# Design review: nanobody variants against ribosomal protein uL23

This site on bacterial large ribosomal subunit protein uL23 posed a problem of mixed chemistry. Short helices presented leucine, isoleucine, alanine and valine side chains among charged glutamates and lysines. A binder had to cover the nonpolar surface while leaving the nearby charges either in water or paired with polar partners.

Target sequence: MSKPLHEILERPVITEKSVKLSQAGRYTFRCKTSANKIEIKAAIETVYEVEVANVNTLIMKGKTKQVGRARKGRTSDYKKAIVTLAPDAKATRLKEIFEGA

Starting nanobody sequence: EVQLLESGGGLVQPGGSLRLSCAASGFTFSKYYMSWVRQAPGKGPEWVSGIFAKYGLSYYADSVKGRFTISRDNSKNTLYLQMNSLRAEDTAVYYCARIAVGDTSFLGAYRGQGTLVTVSS

All structures and changes in binding described here were computed, not measured. A script chose the mutations, and each trial was built on and compared with the best design so far. Residues are numbered sequentially along each chain, not by an antibody scheme, and every mutation was in the binder.

## Trial 1: S58I

With S58I in place, the target was predicted to be engaged better than by the starting design. Neither serine nor isoleucine at this CDR2 position made a steady contact with the target, so the contacts did not explain the gain. A β-branched side chain may have steadied the backbone between binder L57 and Y59, both of which touched the target. S58I was carried forward.

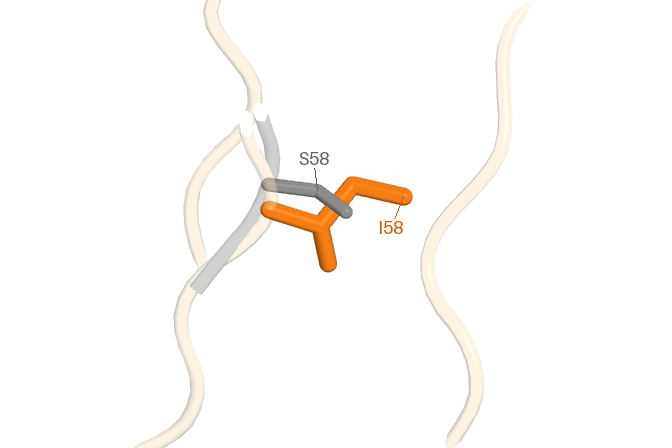
S58I is shown with the old side chain in gray and the new one in orange; target residues, blue in the close-ups, are too distant to be drawn here. Each close-up shows one of several predicted models, with close polar atoms joined by dashes; the text goes by what most predictions agree on, which may be fewer bonds.

## Trial 2: A53P+A100R

Adopting A53P+A100R was expected to give a tighter hold on the target. Position 53 in CDR2 had no steady target contact before or after. In CDR3, A100 had only grazed target V47, and arginine found no lasting partner, but binder T104 gained packing against target L9. The benefit may have come through loop shape, although neither mutation could be credited alone. Both were carried forward.

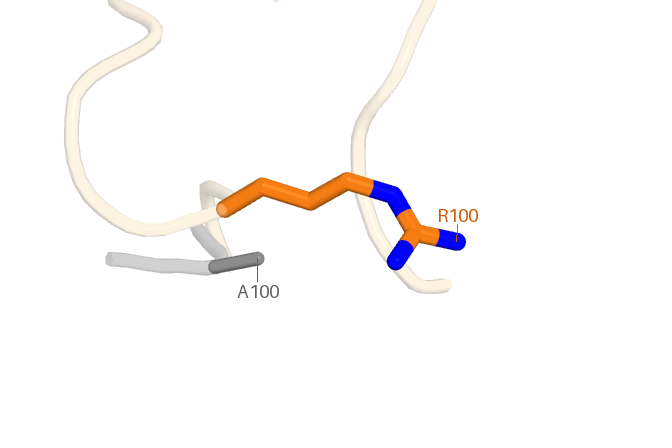
A100R is shown, with no target residue near enough to be drawn.

## Trial 3: F52L+D103E

On the prediction, I'd call F52L+D103E a loser for binding, by a wide margin. F52 in CDR2 had spanned target L5, I8, A42, A43 and T46, whereas leucine reached only A42. Position 103 in CDR3 just brushed target V47 with either acidic side chain.

The pose shifted, binder Y55 lost its packing on target K41 and its hydrogen bond to E45, and binder T104 left target V47. The missing aromatic ring seemed the likelier cause, but this trial did not separate the mutations. Neither was kept.

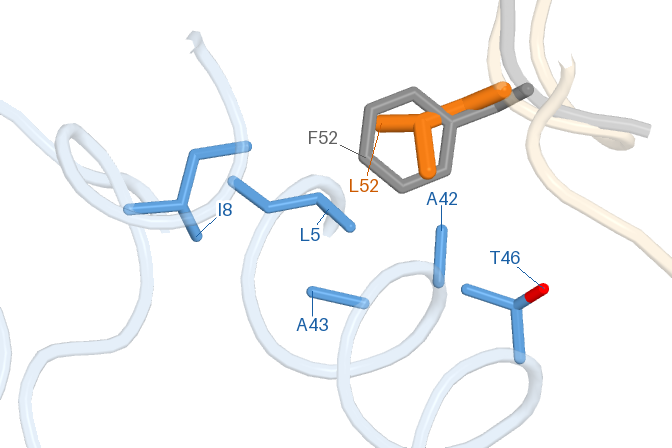
F52L is shown with target L5, I8, A42, A43 and T46.

## Trial 4: I99M

Following I99M, the modelled complex was less stable. I99 in CDR3 had rested against target L5, T46 and V47, and methionine retained only L5. The backbone hydrogen bond between binder K31 and target T46 also disappeared. Methionine is hydrophobic but more flexible than isoleucine, and it may have supported the neighboring loops less well. I99 stayed.

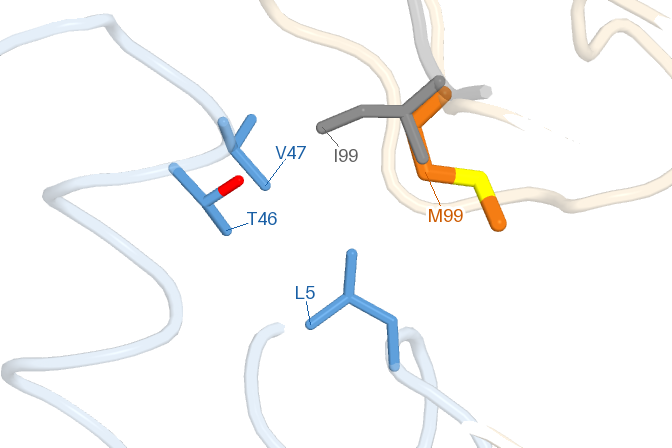
I99M is shown with target L5, T46 and V47.

## Trial 5: Y33W

Relative to the best design so far, Y33W was predicted to bind far worse. At this CDR1 position, tryptophan kept tyrosine's packing against target L5 and T46, along with the backbone hydrogen bond to T46. The contacts therefore did not explain the loss, though the larger ring may have fitted the same space with more strain. Y33 was retained.

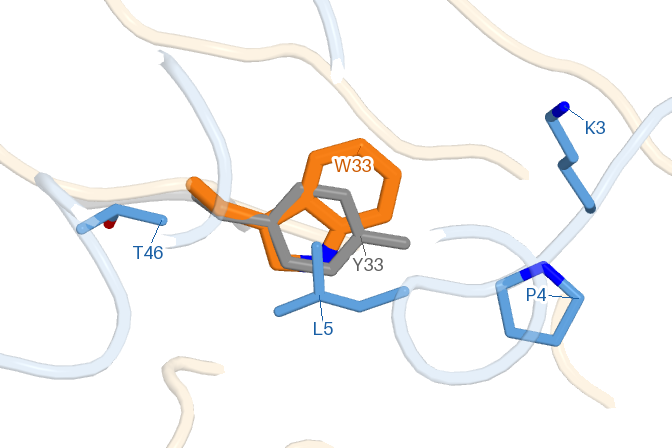
Y33W is shown with target K3, P4, L5 and T46.

## Trial 6: Y59N+F106Q

The computed affinity of Y59N+F106Q showed a steep decline from the best design so far. Y59 in CDR2 had lain against target K3 and E39 and hydrogen-bonded to E39, while F106 in CDR3 had packed against target H6. The variant could not be placed reliably on the target, so its contacts were unknown. Exchanging aromatic rings for smaller amides plausibly removed useful packing surface, but the loss could not be assigned to either position. Both mutations were dropped.

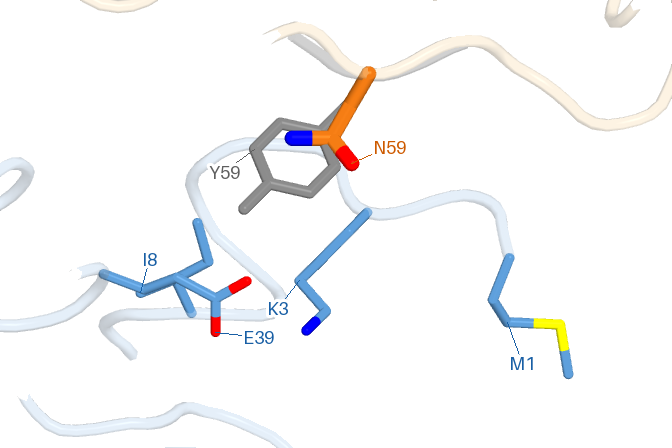
Y59N is shown with target M1, K3, I8 and E39, the variant laid onto the earlier design's pose.

## Trial 7: Y55G

With Y55G in place, predicted engagement of the target was far worse. Y55 in CDR2 had covered target I38, K41 and A42 and formed a hydrogen bond to E45. Glycine made no steady contact. Tyrosine appeared to suit this mixed helical face, offering a ring for its nonpolar parts and a hydroxyl for the carboxylate. Y55G was not kept.

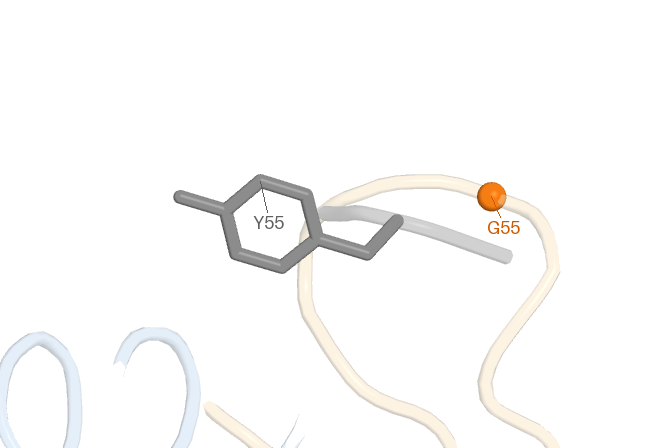
Y55G is shown with the old binder laid onto the new pose and no target residue near enough to be drawn.

## Trial 8: Y32W+T104A

Had Y32W+T104A been adopted, the predicted hold on the target would have been about equally tight. In CDR1, tryptophan still packed against target E49 but lost the hydrogen bond that Y32 had made to it. In CDR3, alanine kept T104's contacts with target L5 and H6 and gave up L9 and V47. Binder V101 also lost contact with target E49.

Those contacts may have been worth little here, or one mutation may have offset the other. The pair was not carried forward.

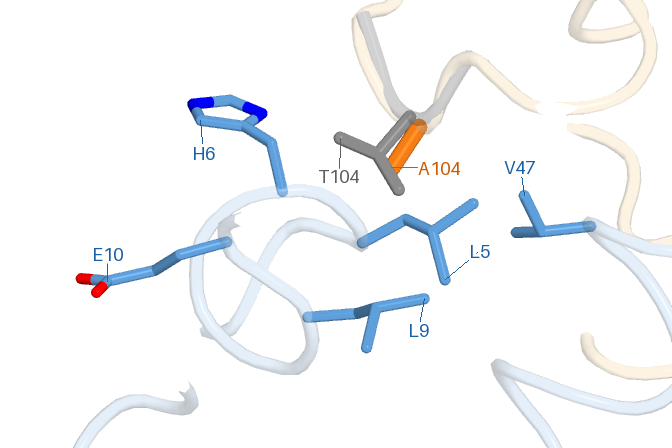
T104A is shown with target L5, H6, L9, E10 and V47.

## Trial 9: Y59Q+I99N

I'd call Y59Q+I99N a heavy loser for predicted binding. No dependable pose emerged for this variant. The mutations removed the CDR2 ring that had met target K3 and E39, and put a polar amide where CDR3 had faced target L5, T46 and V47. Burying an amide without a partner is generally costly, but either mutation could have done the damage. Neither was kept.

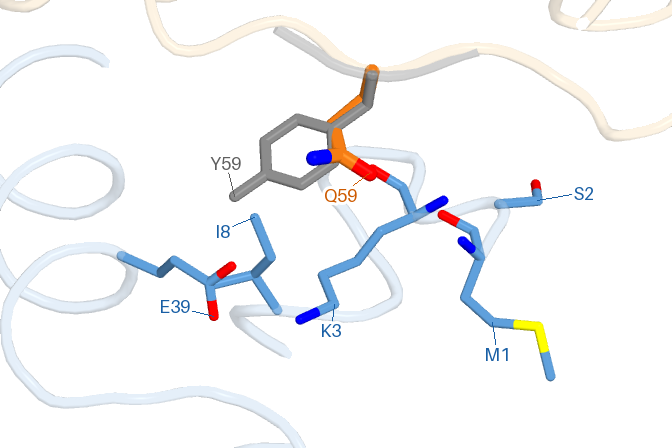
Y59Q is shown with target M1, S2, K3, I8 and E39, the variant laid onto the earlier design's pose.

## Trial 10: R100W

Following R100W, the complex was computed to be much less stable. Neither side chain at this CDR3 position touched the target steadily, yet contacts changed further along the loop. Binder V101 gained a backbone hydrogen bond to target R93, and binder F106 reached target L9, while binder T104 lost target L5, H6 and V47. The bulky indole may have rearranged CDR3 so that the new contacts did not repay the lost ones. R100 stayed.

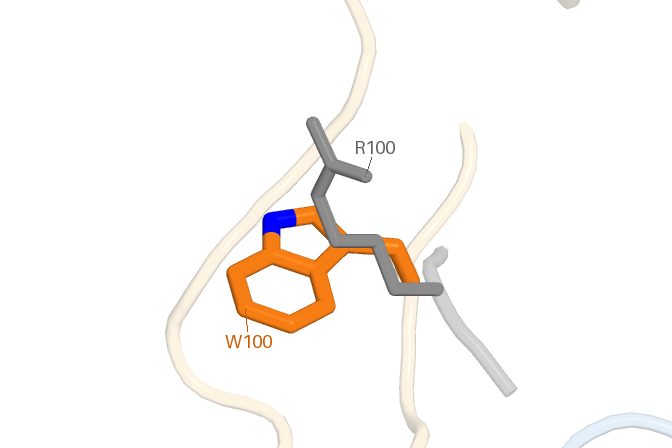
R100W is shown, with no target residue close enough to appear.

## Trial 11: Y33I

Relative to the best design so far, Y33I was expected to bind much more weakly. Y33 had brought CDR1 against target L5 and T46, with a backbone hydrogen bond to T46, and the isoleucine variant had no trustworthy placement. Hydrophobicity alone was apparently insufficient, perhaps because a branched side chain could not reproduce the flat face of the ring. The mutation was dropped.

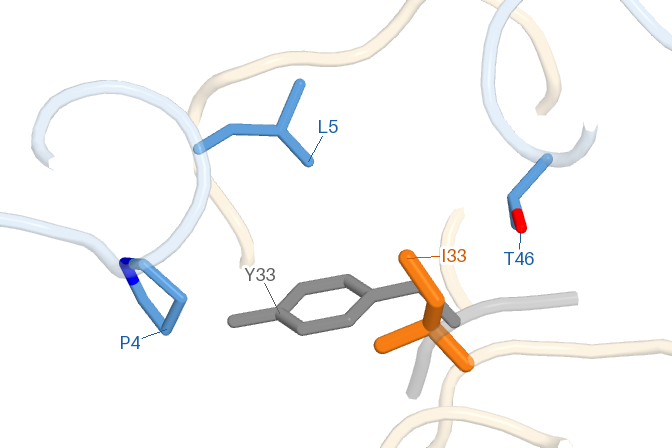
Y33I is shown with target P4, L5 and T46.

## Trial 12: Y33R

For Y33R, predicted affinity fell far below that of the best design so far. The pose was again too uncertain to assign contacts. Arginine would have brought a flexible, charged side chain to the spot where tyrosine met target L5 and T46. Together with the tryptophan and isoleucine results, this suggested that the position depended on tyrosine's particular size and shape. Y33 was retained.

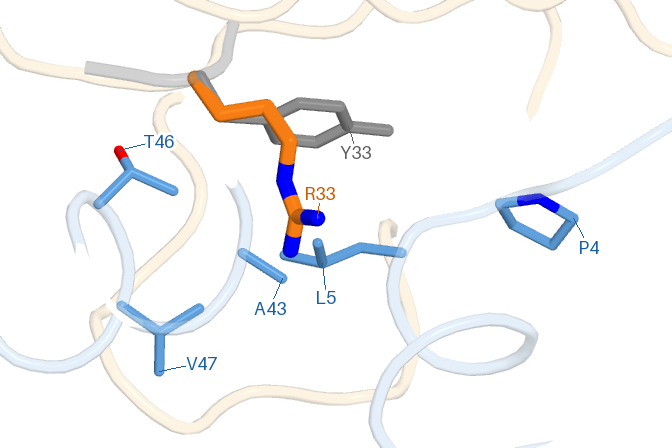
Y33R is shown with target P4, L5, A43, T46 and V47, the variant laid onto the earlier design's pose.

## Trial 13: I99P

With I99P in place, the target was predicted to be engaged better than by the best design so far. Proline in CDR3 kept contact with target L5 and gave up T46 and V47. Elsewhere, binder T104 gained a hydrogen bond to the backbone of target L9, and binder framework residue K65 came against target M1.

Methionine had lost the same direct contacts and fared worse, so packing at position 99 could not explain both results. Proline restricts the backbone and may have held CDR3 in a more favorable shape. Unlike methionine, it also preserved the hydrogen bond between binder K31 and target T46. I99P was carried forward.

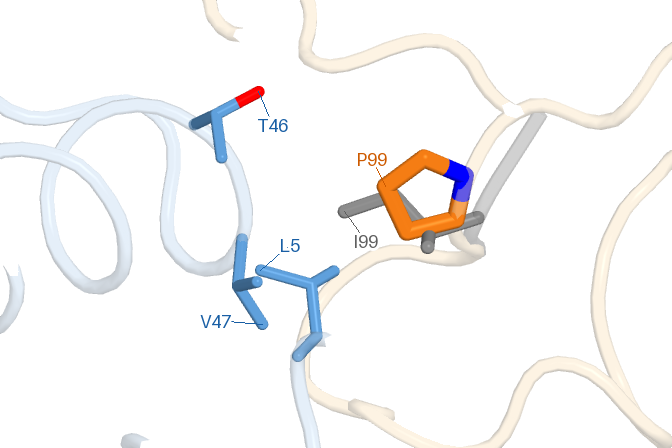
I99P is shown with target L5, T46 and V47.

## Trial 14: F52L

Adopting F52L alone was expected to weaken the hold on the target greatly. As in trial 3, leucine in CDR2 touched target A42 but lost L5, I8, A43 and T46. Binder Y59 gained target I8, while binder Y55 lost its packing on target K41 and A42 and its hydrogen bond to E45.

F52L was thus sufficient for a large predicted loss without D103E. The phenyl ring probably both bridged the target's helices and helped seat the rest of CDR2. F52 stayed.

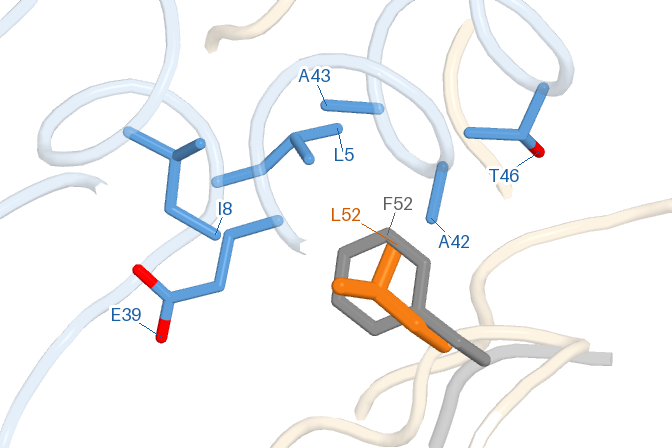
F52L is shown with target L5, I8, E39, A42, A43 and T46.

## Trial 15: Y55V

I'd call Y55V a loser for modelled binding. Valine in CDR2 made no steady target contact, forfeiting tyrosine's packing on target I38, K41 and A42 and its hydrogen bond to E45. Binder L57 also lost target E39. The decline was smaller than with glycine, although the parent designs differed. Both replacements seemed too short to reach the helix, and Y55 was retained.

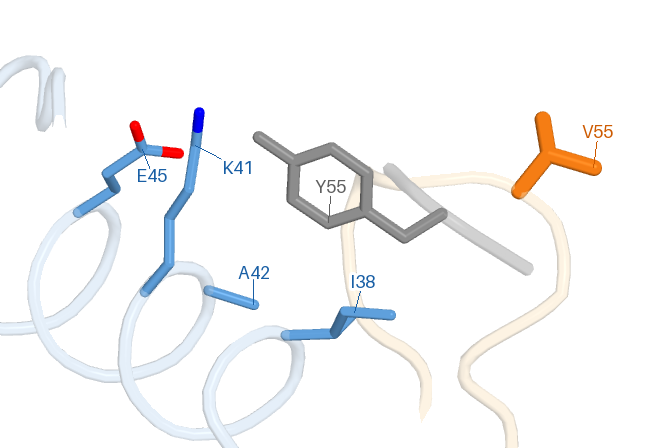
Y55V is shown with target I38, K41, A42 and E45.

## Trial 16: T104L

Following T104L, the predicted complex was far less stable. Leucine in CDR3 kept contact with target L9 and V47, but lost L5, H6 and the hydrogen bond to the L9 backbone. It lacks threonine's hydroxyl and may also have been too large. The tolerance of alanine in trial 8 was consistent with a size limit, though that variant included Y32W and preceded the hydrogen bond. T104L was dropped.

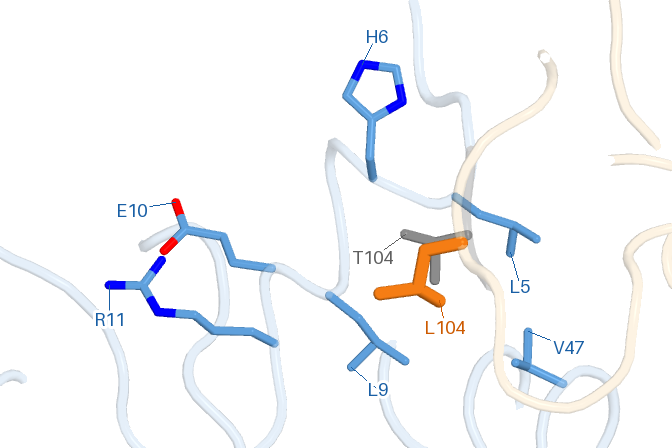
T104L is shown with target L5, H6, L9, E10, R11 and V47.

## Trial 17: Y32P

The computed affinity of Y32P marked a large decline from the best design so far. Y32 in CDR1 had packed against target E49 and hydrogen-bonded to it, whereas proline only skimmed target T46. Binder R98 formed a salt bridge with target E49, but binder T104 lost its bond to the backbone of target L9. Since tryptophan had been tolerated alongside T104A, the missing ring or a distorted backbone seemed a likelier cause than the missing hydroxyl. Y32 stayed.

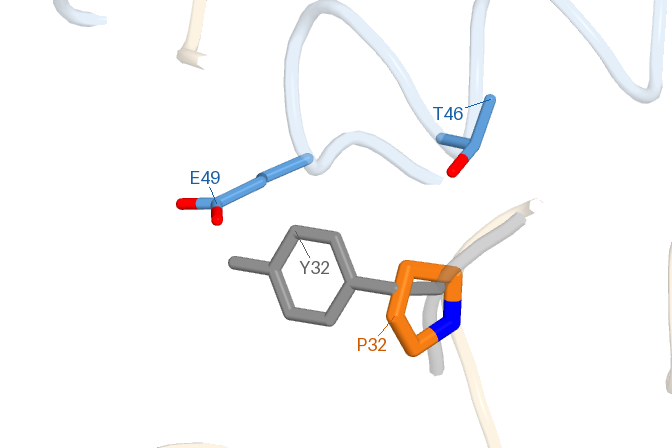
Y32P is shown with target T46 and E49.

## A53P+S58I+I99P+A100R

The overall best design was the variant from trial 13, carrying A53P+S58I+I99P+A100R. It was predicted to bind far better than the start, and its interface was modelled with confidence.

Final nanobody sequence: EVQLLESGGGLVQPGGSLRLSCAASGFTFSKYYMSWVRQAPGKGPEWVSGIFPKYGLIYYADSVKGRFTISRDNSKNTLYLQMNSLRAEDTAVYYCARPRVGDTSFLGAYRGQGTLVTVSS

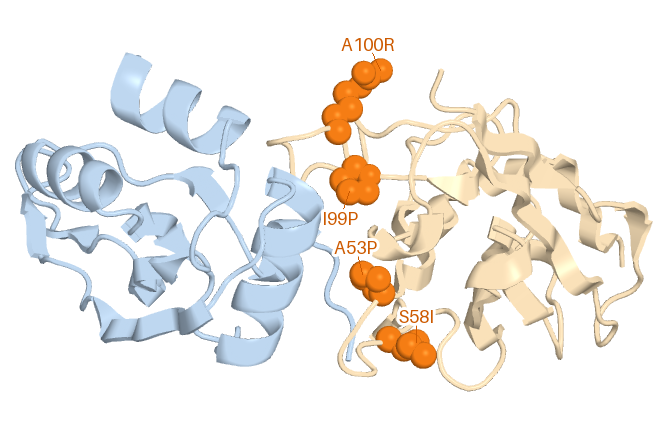
The whole final complex is shown with the target in pale blue, the binder in pale orange and the side chains that differ from the start as orange spheres.

## What this target wants from a binder

The predictions favored an aromatic center, with binder F52 across the patch formed by target L5, I8, A42, A43 and T46, and binder Y33 beside it on target L5 and T46. At the charged rim they favored side chains that could both pack and hydrogen-bond: binder Y55 at target E45 and, on evidence from paired mutations only, binder Y59 at target E39. An aromatic residue appeared to suit binder position 32, facing target E49. The salt bridge from binder K54 to target E45 was present but untested.

In CDR3, the predictions favored proline at 99 and a small residue at 104, where threonine could bond to the backbone of target L9. They also favored S58I and the pair A53P+A100R, which made no steady target contact and may have acted through loop shape.

The predictions argued against shrinking binder F52 or Y55, replacing Y33 with tryptophan, isoleucine or arginine, and introducing proline at 32, methionine at 99, tryptophan at 100 or leucine at 104. Overall, they favored preserving the aromatic contacts while adjusting the residues that supported them.